# Fitting an antibody to an enterococcal EIIA protein

The target is a PTS EIIA type-2 domain-containing protein from Enterococcus, or possibly one domain of it: MVKKEIMYQTNFQTKEELFQGVTAFLVDKGFATAEFEAALREREERFPTGLPSEPPAAIPHSDGTYAKEDVIVGILNEQPLEFYQMGTNKSTLLHPRIVFVLLVRDKVTHLDQLQRIIEKAKDHDFLVRLQDASDEGQFTSLIQEEL

The starting antibody Fv is: VH: EVQLVESGGGLIQPGGSLRLSCAASGLTVSNNAMSWVRQAPGKGLEWVSVIGQSGIINYADSVKGRFTISRDNSKNTLYLQMNSLRAEDTAVYYCARFSDDKNSWGQGTLVTVSS VL: DIQMTQSPSSLSASVGDRVTITCQASQDIVTIFNWYQQKPGKAPKLLIYDISKLATGVPSRFSGSGSGTDFTFTISSLQPEDIATYYCQQMGVTKITFGQGTRLEIK

A model of the two together, with the target as the first chain:
Amino acid sequence: MVKKEIMYQTNFQTKEELFQGVTAFLVDKGFATAEFEAALREREERFPTGLPSEPPAAIPHSDGTYAKEDVIVGILNEQPLEFYQMGTNKSTLLHPRIVFVLLVRDKVTHLDQLQRIIEKAKDHDFLVRLQDASDEGQFTSLIQEEL
Amino acid sequence: EVQLVESGGGLIQPGGSLRLSCAASGLTVSNNAMSWVRQAPGKGLEWVSVIGQSGIINYADSVKGRFTISRDNSKNTLYLQMNSLRAEDTAVYYCARFSDDKNSWGQGTLVTVSS
Amino acid sequence: DIQMTQSPSSLSASVGDRVTITCQASQDIVTIFNWYQQKPGKAPKLLIYDISKLATGVPSRFSGSGSGTDFTFTISSLQPEDIATYYCQQMGVTKITFGQGTRLEIK
Repeated sequence: MVKKEIMYQTNFQTKEELFQGVTAFLVDKGFATAEFEAALREREERFPTGLPSEPPAAIPHSDGTYAKEDVIVGILNEQPLEFYQMGTNKSTLLHPRIVFVLLVRDKVTHLDQLQRIIEKAKDHDFLVRLQDASDEGQFTSLIQEEL
Repeated sequence: EVQLVESGGGLIQPGGSLRLSCAASGLTVSNNAMSWVRQAPGKGLEWVSVIGQSGIINYADSVKGRFTISRDNSKNTLYLQMNSLRAEDTAVYYCARFSDDKNSWGQGTLVTVSS
Repeated sequence: DIQMTQSPSSLSASVGDRVTITCQASQDIVTIFNWYQQKPGKAPKLLIYDISKLATGVPSRFSGSGSGTDFTFTISSLQPEDIATYYCQQMGVTKITFGQGTRLEIK
């Protein structure tokens, strides 16, 4: 079963800070090893994960090498971050506040979760409700019940 | 020990319907990507459908609109509802769990679509 | 949709021979690529996953390699029990595709 965790109203200044912060969060919970941070950074550099949804989102992920558990972390950052759009060879820059970090051990399950999130990102109302969540409780409910 | 056991195959006329079942043990159907793969007599493997752990469903174009994959988590069972059957649907139908290194297959059940 | 073409369609080789089977995709494979063995009357068995990783219990004489559109499956020293049909498989985000198969026989 894939665990769904949240980080609500974080204040990361860059996507690199987010990779460090989410990795520290996952390591503290026993879900990942510290090498996940570098793996996220390297993967995002080669294959950007920005989604051109409205509002935009990103789905940073790596292979399952550093995963101890299957986890998705839903993150709402206070300021927009810079992510290149997926599939564009760094030609389009997006500014998401919503970030879904995937930590999944098995590649087949990984593809399934990726498809799930990409389909949910087509739901404009869902993304607006995430971005406009009134408190951590509402944000948590949206991630755990609807994602 | 993982076991996948297909049932429900048989002889059916073109235009008919048939429901295949795959009873699972040693794995939980709702925690895995579960798939149907068929093999016509003397032919190669052809993927039919998959239901992912998240519940996302995908079909091969040749069966989309006619076949429905589903699972019953309380019975730990995968299903394939096949409607509007055609002669080209004749095959052994395998139930499979797809994972990285933990790929499991059933023995298959034969579906014959013939007048 | 990705098309997967295996070469050769069939081959005969002697015990101890090195056997190579290739699989060519119509587009780059950026997700998952596997190799299966199927003996007559049996269900397929996973041999190689994620291009080059051996599945549990698979002898080290089996190997896989490749990237992009071109993938290779090798048996380093053919054994009598390796008589089978071999399939490549890709698993994409929405579609799964098998190659047409390669039948391997012992001379």

The site centres on a helical stretch of the target, where greasy Val108 and Leu111 lie among charged and polar neighbours: Asp106, Lys107, Asp112 and Gln115. Numbering runs sequentially along each chain. All structures and binding effects here are computed, not measured. Each mutant is built on the best design so far, the incumbent, and compared with it.

## 1. Heavy-chain Asn31Asp

Problem: Asn31, in CDR-H1, only grazes target Met1. What does an acid do here?

Solution: Computed binding is about unchanged, and the starting design stays. Asp31 makes no steady contact, so the position seems peripheral.

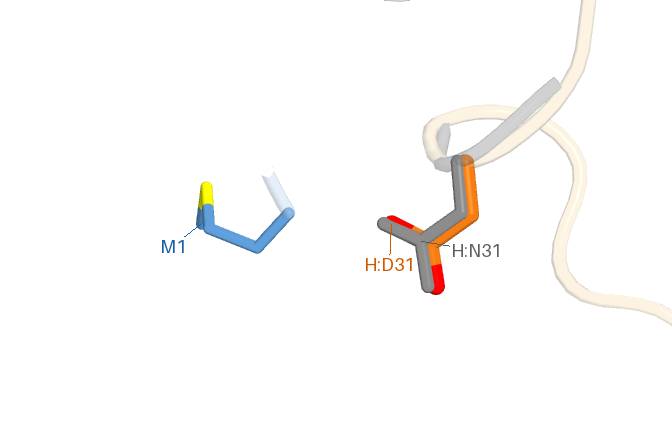
Heavy-chain Asn31Asp near Met1, with the old side chain gray, the new one orange and target residues blue. Dashes in these pictures mark polar contacts in a single prediction; a bond that most other predictions lack is treated as absent in the text.

## 2. Light-chain Asp50Tyr

Problem: Asp50, in CDR-L2, rests against target Lys107 and forms a salt bridge with it. How does a ring compare?

Solution: The predicted loss is large, and the mutant is dropped. No reliable pose emerges, so blaming the ring's bulk or the missing charge is conjecture.

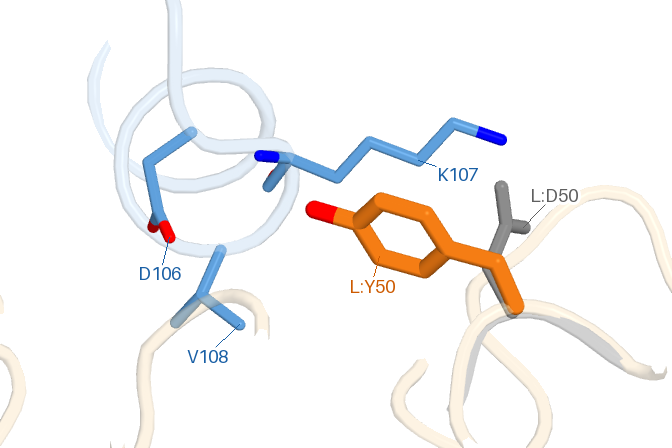
Light-chain Asp50Tyr, laid onto the earlier pose, near target Asp106, Lys107 and Val108.

## 3. Heavy-chain Asn58Ile

Problem: Asn58, in CDR-H2, hydrogen-bonds to target Gln115. What follows from making it hydrophobic?

Solution: The mutant is predicted to bind more weakly and is set aside. Ile58 touches Gln115 but cannot bond to it, and CDR-H3 loses two hydrogen bonds to target Asp106. New contacts elsewhere apparently fail to compensate.

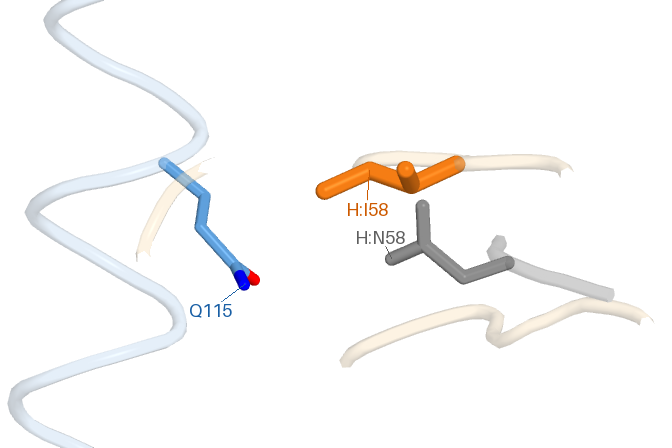
Heavy-chain Asn58Ile beside target Gln115.

## 4. Heavy-chain Gly52Tyr

Problem: Gly52, in CDR-H2, scarcely reaches target Asp112. What happens with a large side chain?

Solution: Computed binding goes up, and this mutant becomes the incumbent. Tyr52 lies against target Val108 and Asp112, while light-chain Met91 gains contact with Leu111. The ring probably fills space that glycine leaves empty.

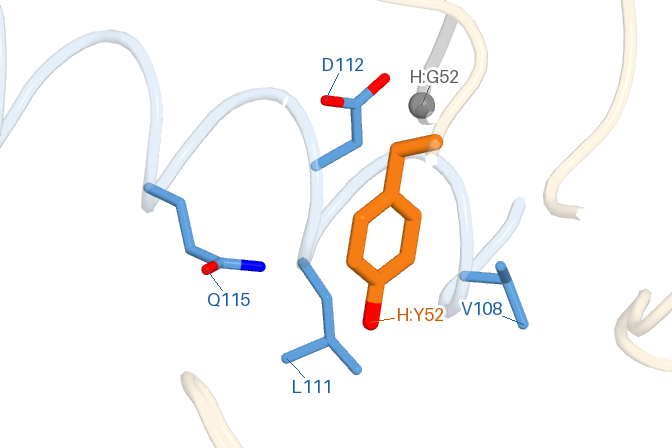
Heavy-chain Gly52Tyr with target Val108, Leu111, Asp112 and Gln115.

## 5. Heavy-chain Tyr52Trp

Problem: Tyr52 covers target Val108 and Asp112. How does a bigger ring fare?

Solution: The result is a predicted loss, so tyrosine stays. Trp52 additionally reaches target Leu111 and Gln115, but heavy-chain Asn58 loses its bond to Gln115 and light-chain Met91 leaves Leu111. Tryptophan seems to crowd out its neighbours.

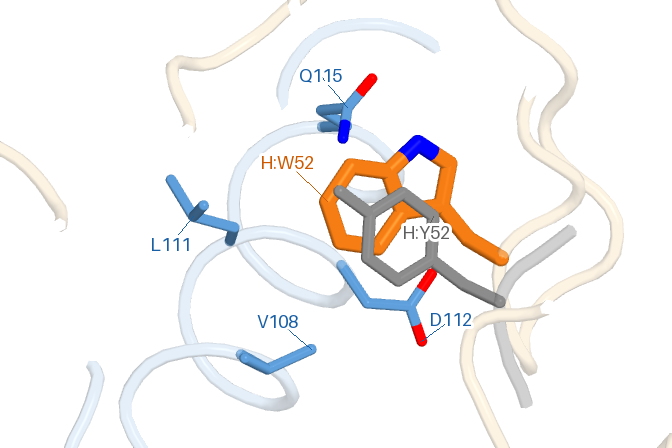
Heavy-chain Tyr52Trp with target Val108, Leu111, Asp112 and Gln115.

## 6. Light-chain Val30Phe

Problem: Val30, in CDR-L1, touches target Phe47. What does phenylalanine change?

Solution: This mutant is predicted to bind more tightly and takes over as incumbent. Phe30 sits against target Lys107, His110, Leu111 and Leu114, and light-chain Ile29 gains contacts with Arg43, Met86 and Leu114. The ring likely buries a greasy patch beyond valine's reach.

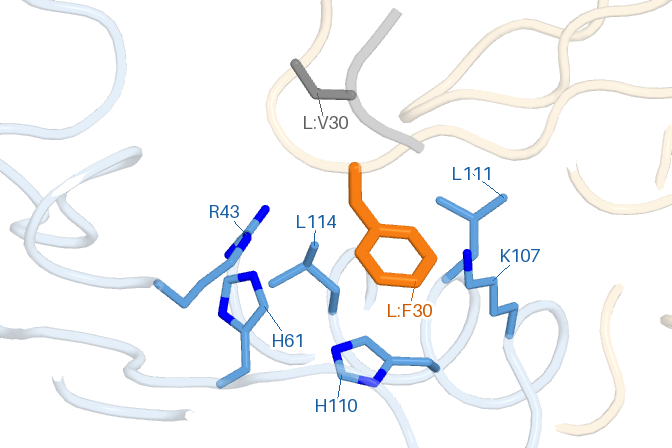
Light-chain Val30Phe, with the old binder laid onto the new pose, near target Lys107, His110, Leu111 and Leu114.

## 7. Heavy-chain Asp100Thr

Problem: Asp100, in CDR-H3, bonds to the target backbone at Lys107 and Val108 but sits near the like-charged Asp106. Does going neutral matter?

Solution: Predicted binding hardly moves, and Asp100 remains. Thr100 keeps the backbone bonds and hydrogen-bonds to Asp106. Light-chain Ile29 loses its contacts, perhaps cancelling any relief from repulsion.

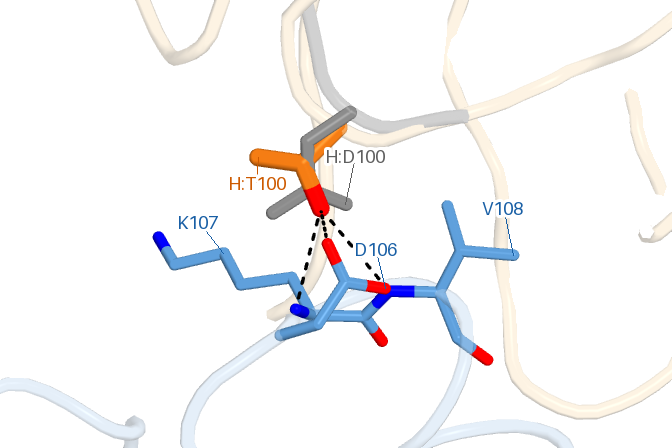
Heavy-chain Asp100Thr with target Asp106, Lys107 and Val108.

## 8. Heavy-chain Ser54Lys

Problem: Ser54, in CDR-H2, bonds to target Asp112 through both side chain and backbone. How does a positive charge compare?

Solution: Computed binding goes down, and serine is kept. Lys54 meets target Gln113 and makes no salt bridge with Asp112. The pose shifts, taking heavy-chain Ile56 off Gln115 and Arg116. Lysine is probably too long for serine's close-range bonding.

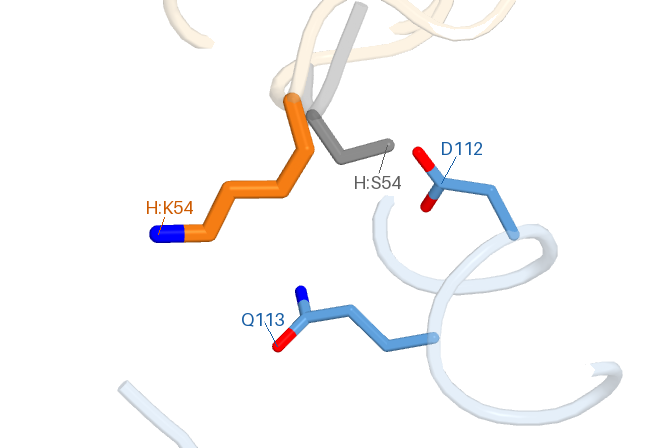
Heavy-chain Ser54Lys, with the old binder laid onto the new pose, near target Asp112 and Gln113.

## 9. Heavy-chain Tyr52Lys + light-chain Ile29Ala + light-chain Phe30Asp

Problem: Tyr52 now touches target Val108, Leu111 and Asp112; Ile29 meets Arg43, Met86 and Leu114; Phe30 covers the patch around Leu111. What do these replacements do together?

Solution: There is no clear predicted change, so the incumbent stands. Lys52 touches Asp112 and bonds to target Gln115, while Ala29 meets Phe47. Asp30 forms a salt bridge with Arg43 and a hydrogen bond with His61. Polar contacts may offset lost packing, but this mutant alone cannot separate the effects.

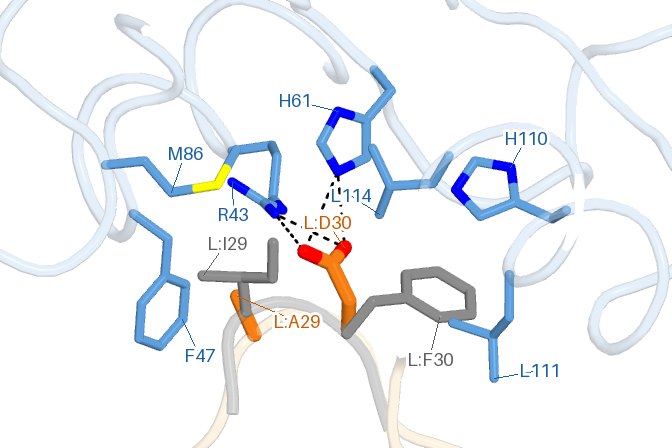
Light-chain Phe30Asp + Ile29Ala near target Arg43, Phe47, His61 and Leu114.

## 10. Heavy-chain Tyr52Lys

Problem: What does lysine alone do in place of the ring on target Val108, Leu111 and Asp112?

Solution: Weaker binding is predicted, and Tyr52 stays. Lys52 again bonds to Gln115 but abandons both greasy residues, the likely cost. This suggests that the two light-chain replacements in mutant 9 jointly make up that deficit.

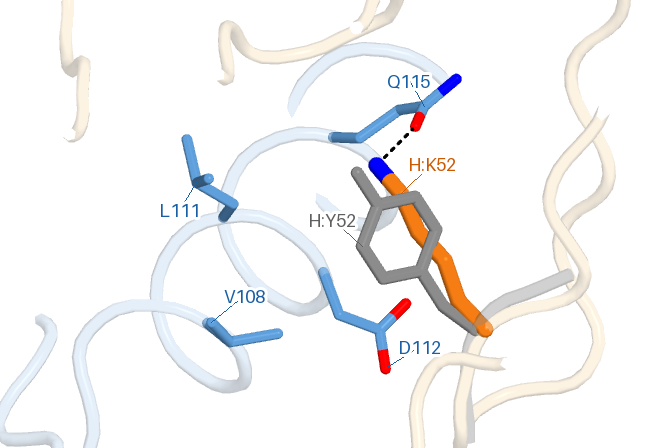
Heavy-chain Tyr52Lys with target Val108, Leu111, Asp112 and Gln115.

## 11. Heavy-chain Tyr52Ile + heavy-chain Asp100Pro + light-chain Val93Ser

Problem: Tyr52 covers target Val108, Leu111 and Asp112, Asp100 bonds to the target backbone, and Val93, in CDR-L3, brushes Leu111, Leu114 and Gln115. How does this combination fare?

Solution: Computed binding falls sharply, and none is retained. The pose is too uncertain to read. Proline cannot make aspartate's side-chain bonds and isoleucine lacks a ring, but no single replacement can be blamed.

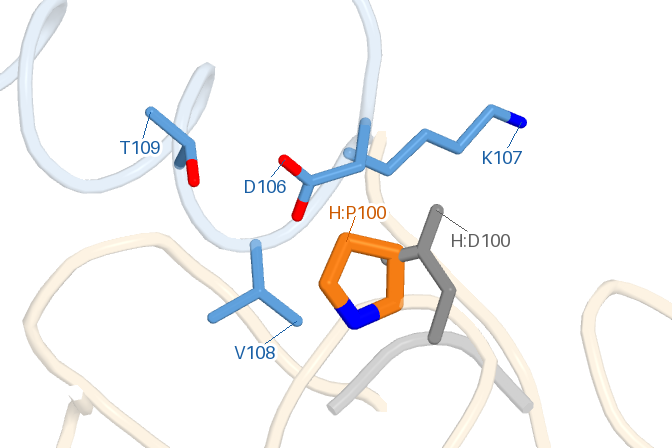
Heavy-chain Asp100Pro, laid onto the earlier pose, near target Asp106, Lys107, Val108 and Thr109.

## 12. Light-chain Phe30Tyr

Problem: Phe30 lies on target Lys107, His110, Leu111 and Leu114. What difference does a hydroxyl make?

Solution: Predicted binding is much the same, and Phe30 remains. Tyr30 keeps those partners and also touches target His61, suggesting that the shared ring does the work.

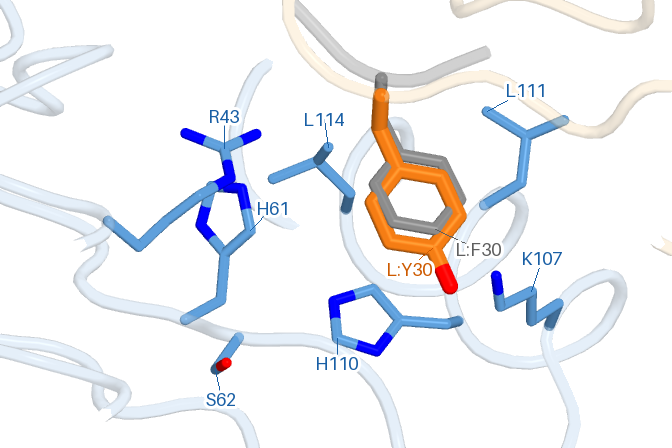
Light-chain Phe30Tyr among target His61, Lys107, His110, Leu111 and Leu114.

## 13. Heavy-chain Ala33Tyr

Problem: Ala33, in CDR-H1, makes only glancing contact with target Val108. What does a ring do here?

Solution: The mutant is predicted to bind far more weakly and is discarded. Tyr33 reaches Val108 and Leu111, but heavy-chain Tyr52 leaves Val108 and Asn58 loses its bond to target Gln115. The two rings probably compete for space.

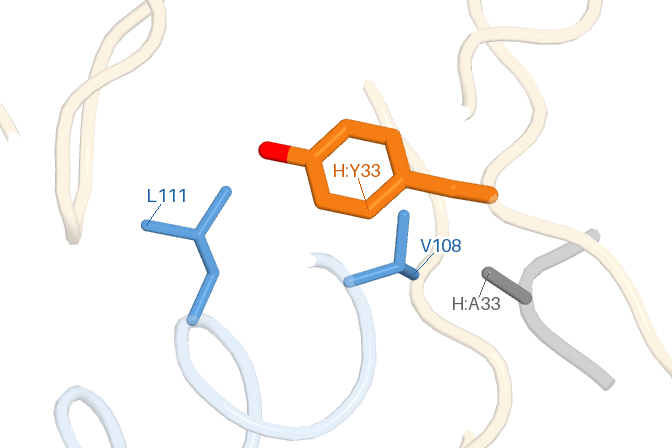
Heavy-chain Ala33Tyr against target Val108 and Leu111.

## 14. Light-chain Phe30Leu

Problem: How does a branched hydrophobe compare with Phe30 on target Lys107, His110, Leu111 and Leu114?

Solution: A predicted loss leaves the incumbent in place. Leu30 touches target Phe47, as valine did, and light-chain Ile29 loses its contacts. Greasiness without the ring's reach seems insufficient.

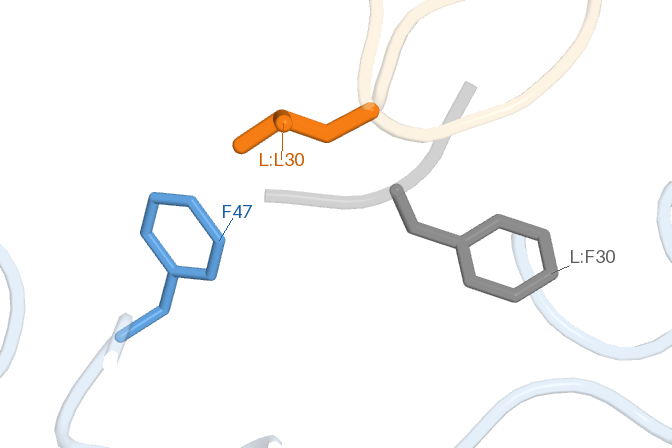
Light-chain Phe30Leu, with the old binder laid onto the new pose, near target Phe47.

## 15. Heavy-chain Asp100Gln + light-chain Asp50Gln + light-chain Thr94Tyr

Problem: Asp100 sits by target Asp106 and bonds to the nearby backbone, Asp50 pairs with Lys107, and Thr94, in CDR-L3, skims Gln115. What is the combined effect?

Solution: A predicted gain makes this mutant the incumbent. Gln100 bonds to Asp106 and the Lys107 backbone, while Gln50 rests on Lys107 without a salt bridge. Tyr94 bonds to Gln115 through its backbone and also hydrogen-bonds to target Glu119. Less repulsion and added bonds may both help, but the credit cannot be divided.

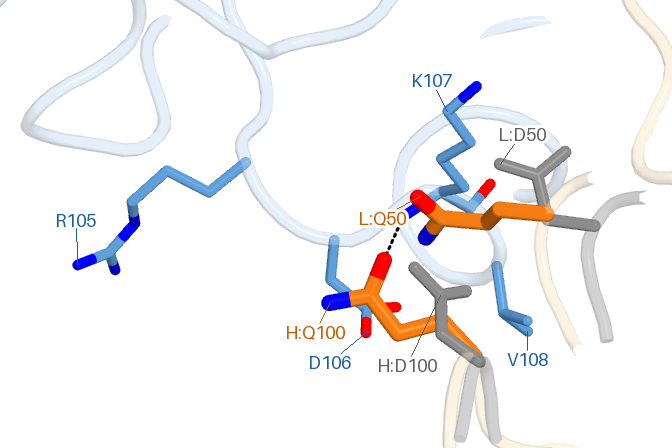
Heavy-chain Asp100Gln + light-chain Asp50Gln near target Arg105, Asp106, Lys107 and Val108.

## What this target wants

The best design carries heavy-chain Gly52Tyr + Asp100Gln and light-chain Val30Phe + Asp50Gln + Thr94Tyr. It has a confidently modelled interface and is predicted to bind far more tightly than the start.

Its sequence is: VH: EVQLVESGGGLIQPGGSLRLSCAASGLTVSNNAMSWVRQAPGKGLEWVSVIYQSGIINYADSVKGRFTISRDNSKNTLYLQMNSLRAEDTAVYYCARFSQDKNSWGQGTLVTVSS VL: DIQMTQSPSSLSASVGDRVTITCQASQDIFTIFNWYQQKPGKAPKLLIYQISKLATGVPSRFSGSGSGTDFTFTISSLQPEDIATYYCQQMGVYKITFGQGTRLEIK

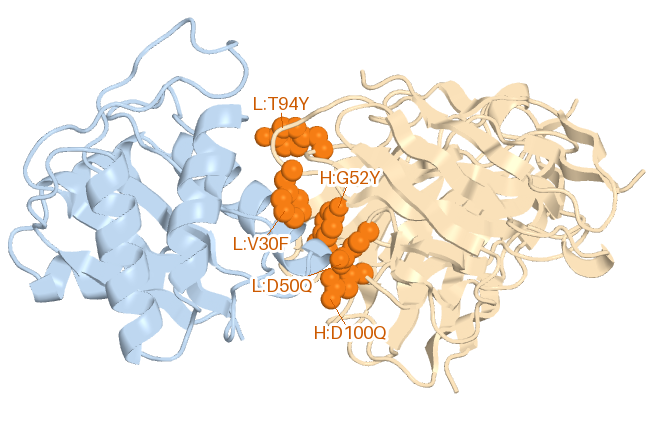
The final complex, with the target pale blue, the binder pale orange and side chains that differ from the start as orange spheres.

The predictions favor two rings on the target's greasy helix face: tyrosine at heavy-chain 52, over Val108 and Leu111, and phenylalanine or tyrosine at light-chain 30, by His110 and Leu114. Light-chain Ile32 and Met91 and heavy-chain Ile56 add packing. Aspartate at light-chain 30 may offer a polar alternative, though it appears only in combination.

Around this core, they favor compact hydrogen-bonding side chains: heavy-chain Ser54 for target Asp112 and Asn58 for Gln115. Heavy-chain Gln100 with light-chain Gln50 and Tyr94 is supported as a set, and it shows that the Lys107 salt bridge is dispensable in that context.

They disfavor tyrosine at heavy-chain 33 or light-chain 50, tryptophan or a lone lysine replacement at heavy-chain 52, lysine at heavy-chain 54, isoleucine at heavy-chain 58, and valine or leucine at light-chain 30. Bulk appears to pay where it fills empty space and leaves neighbouring hydrogen bonds largely intact.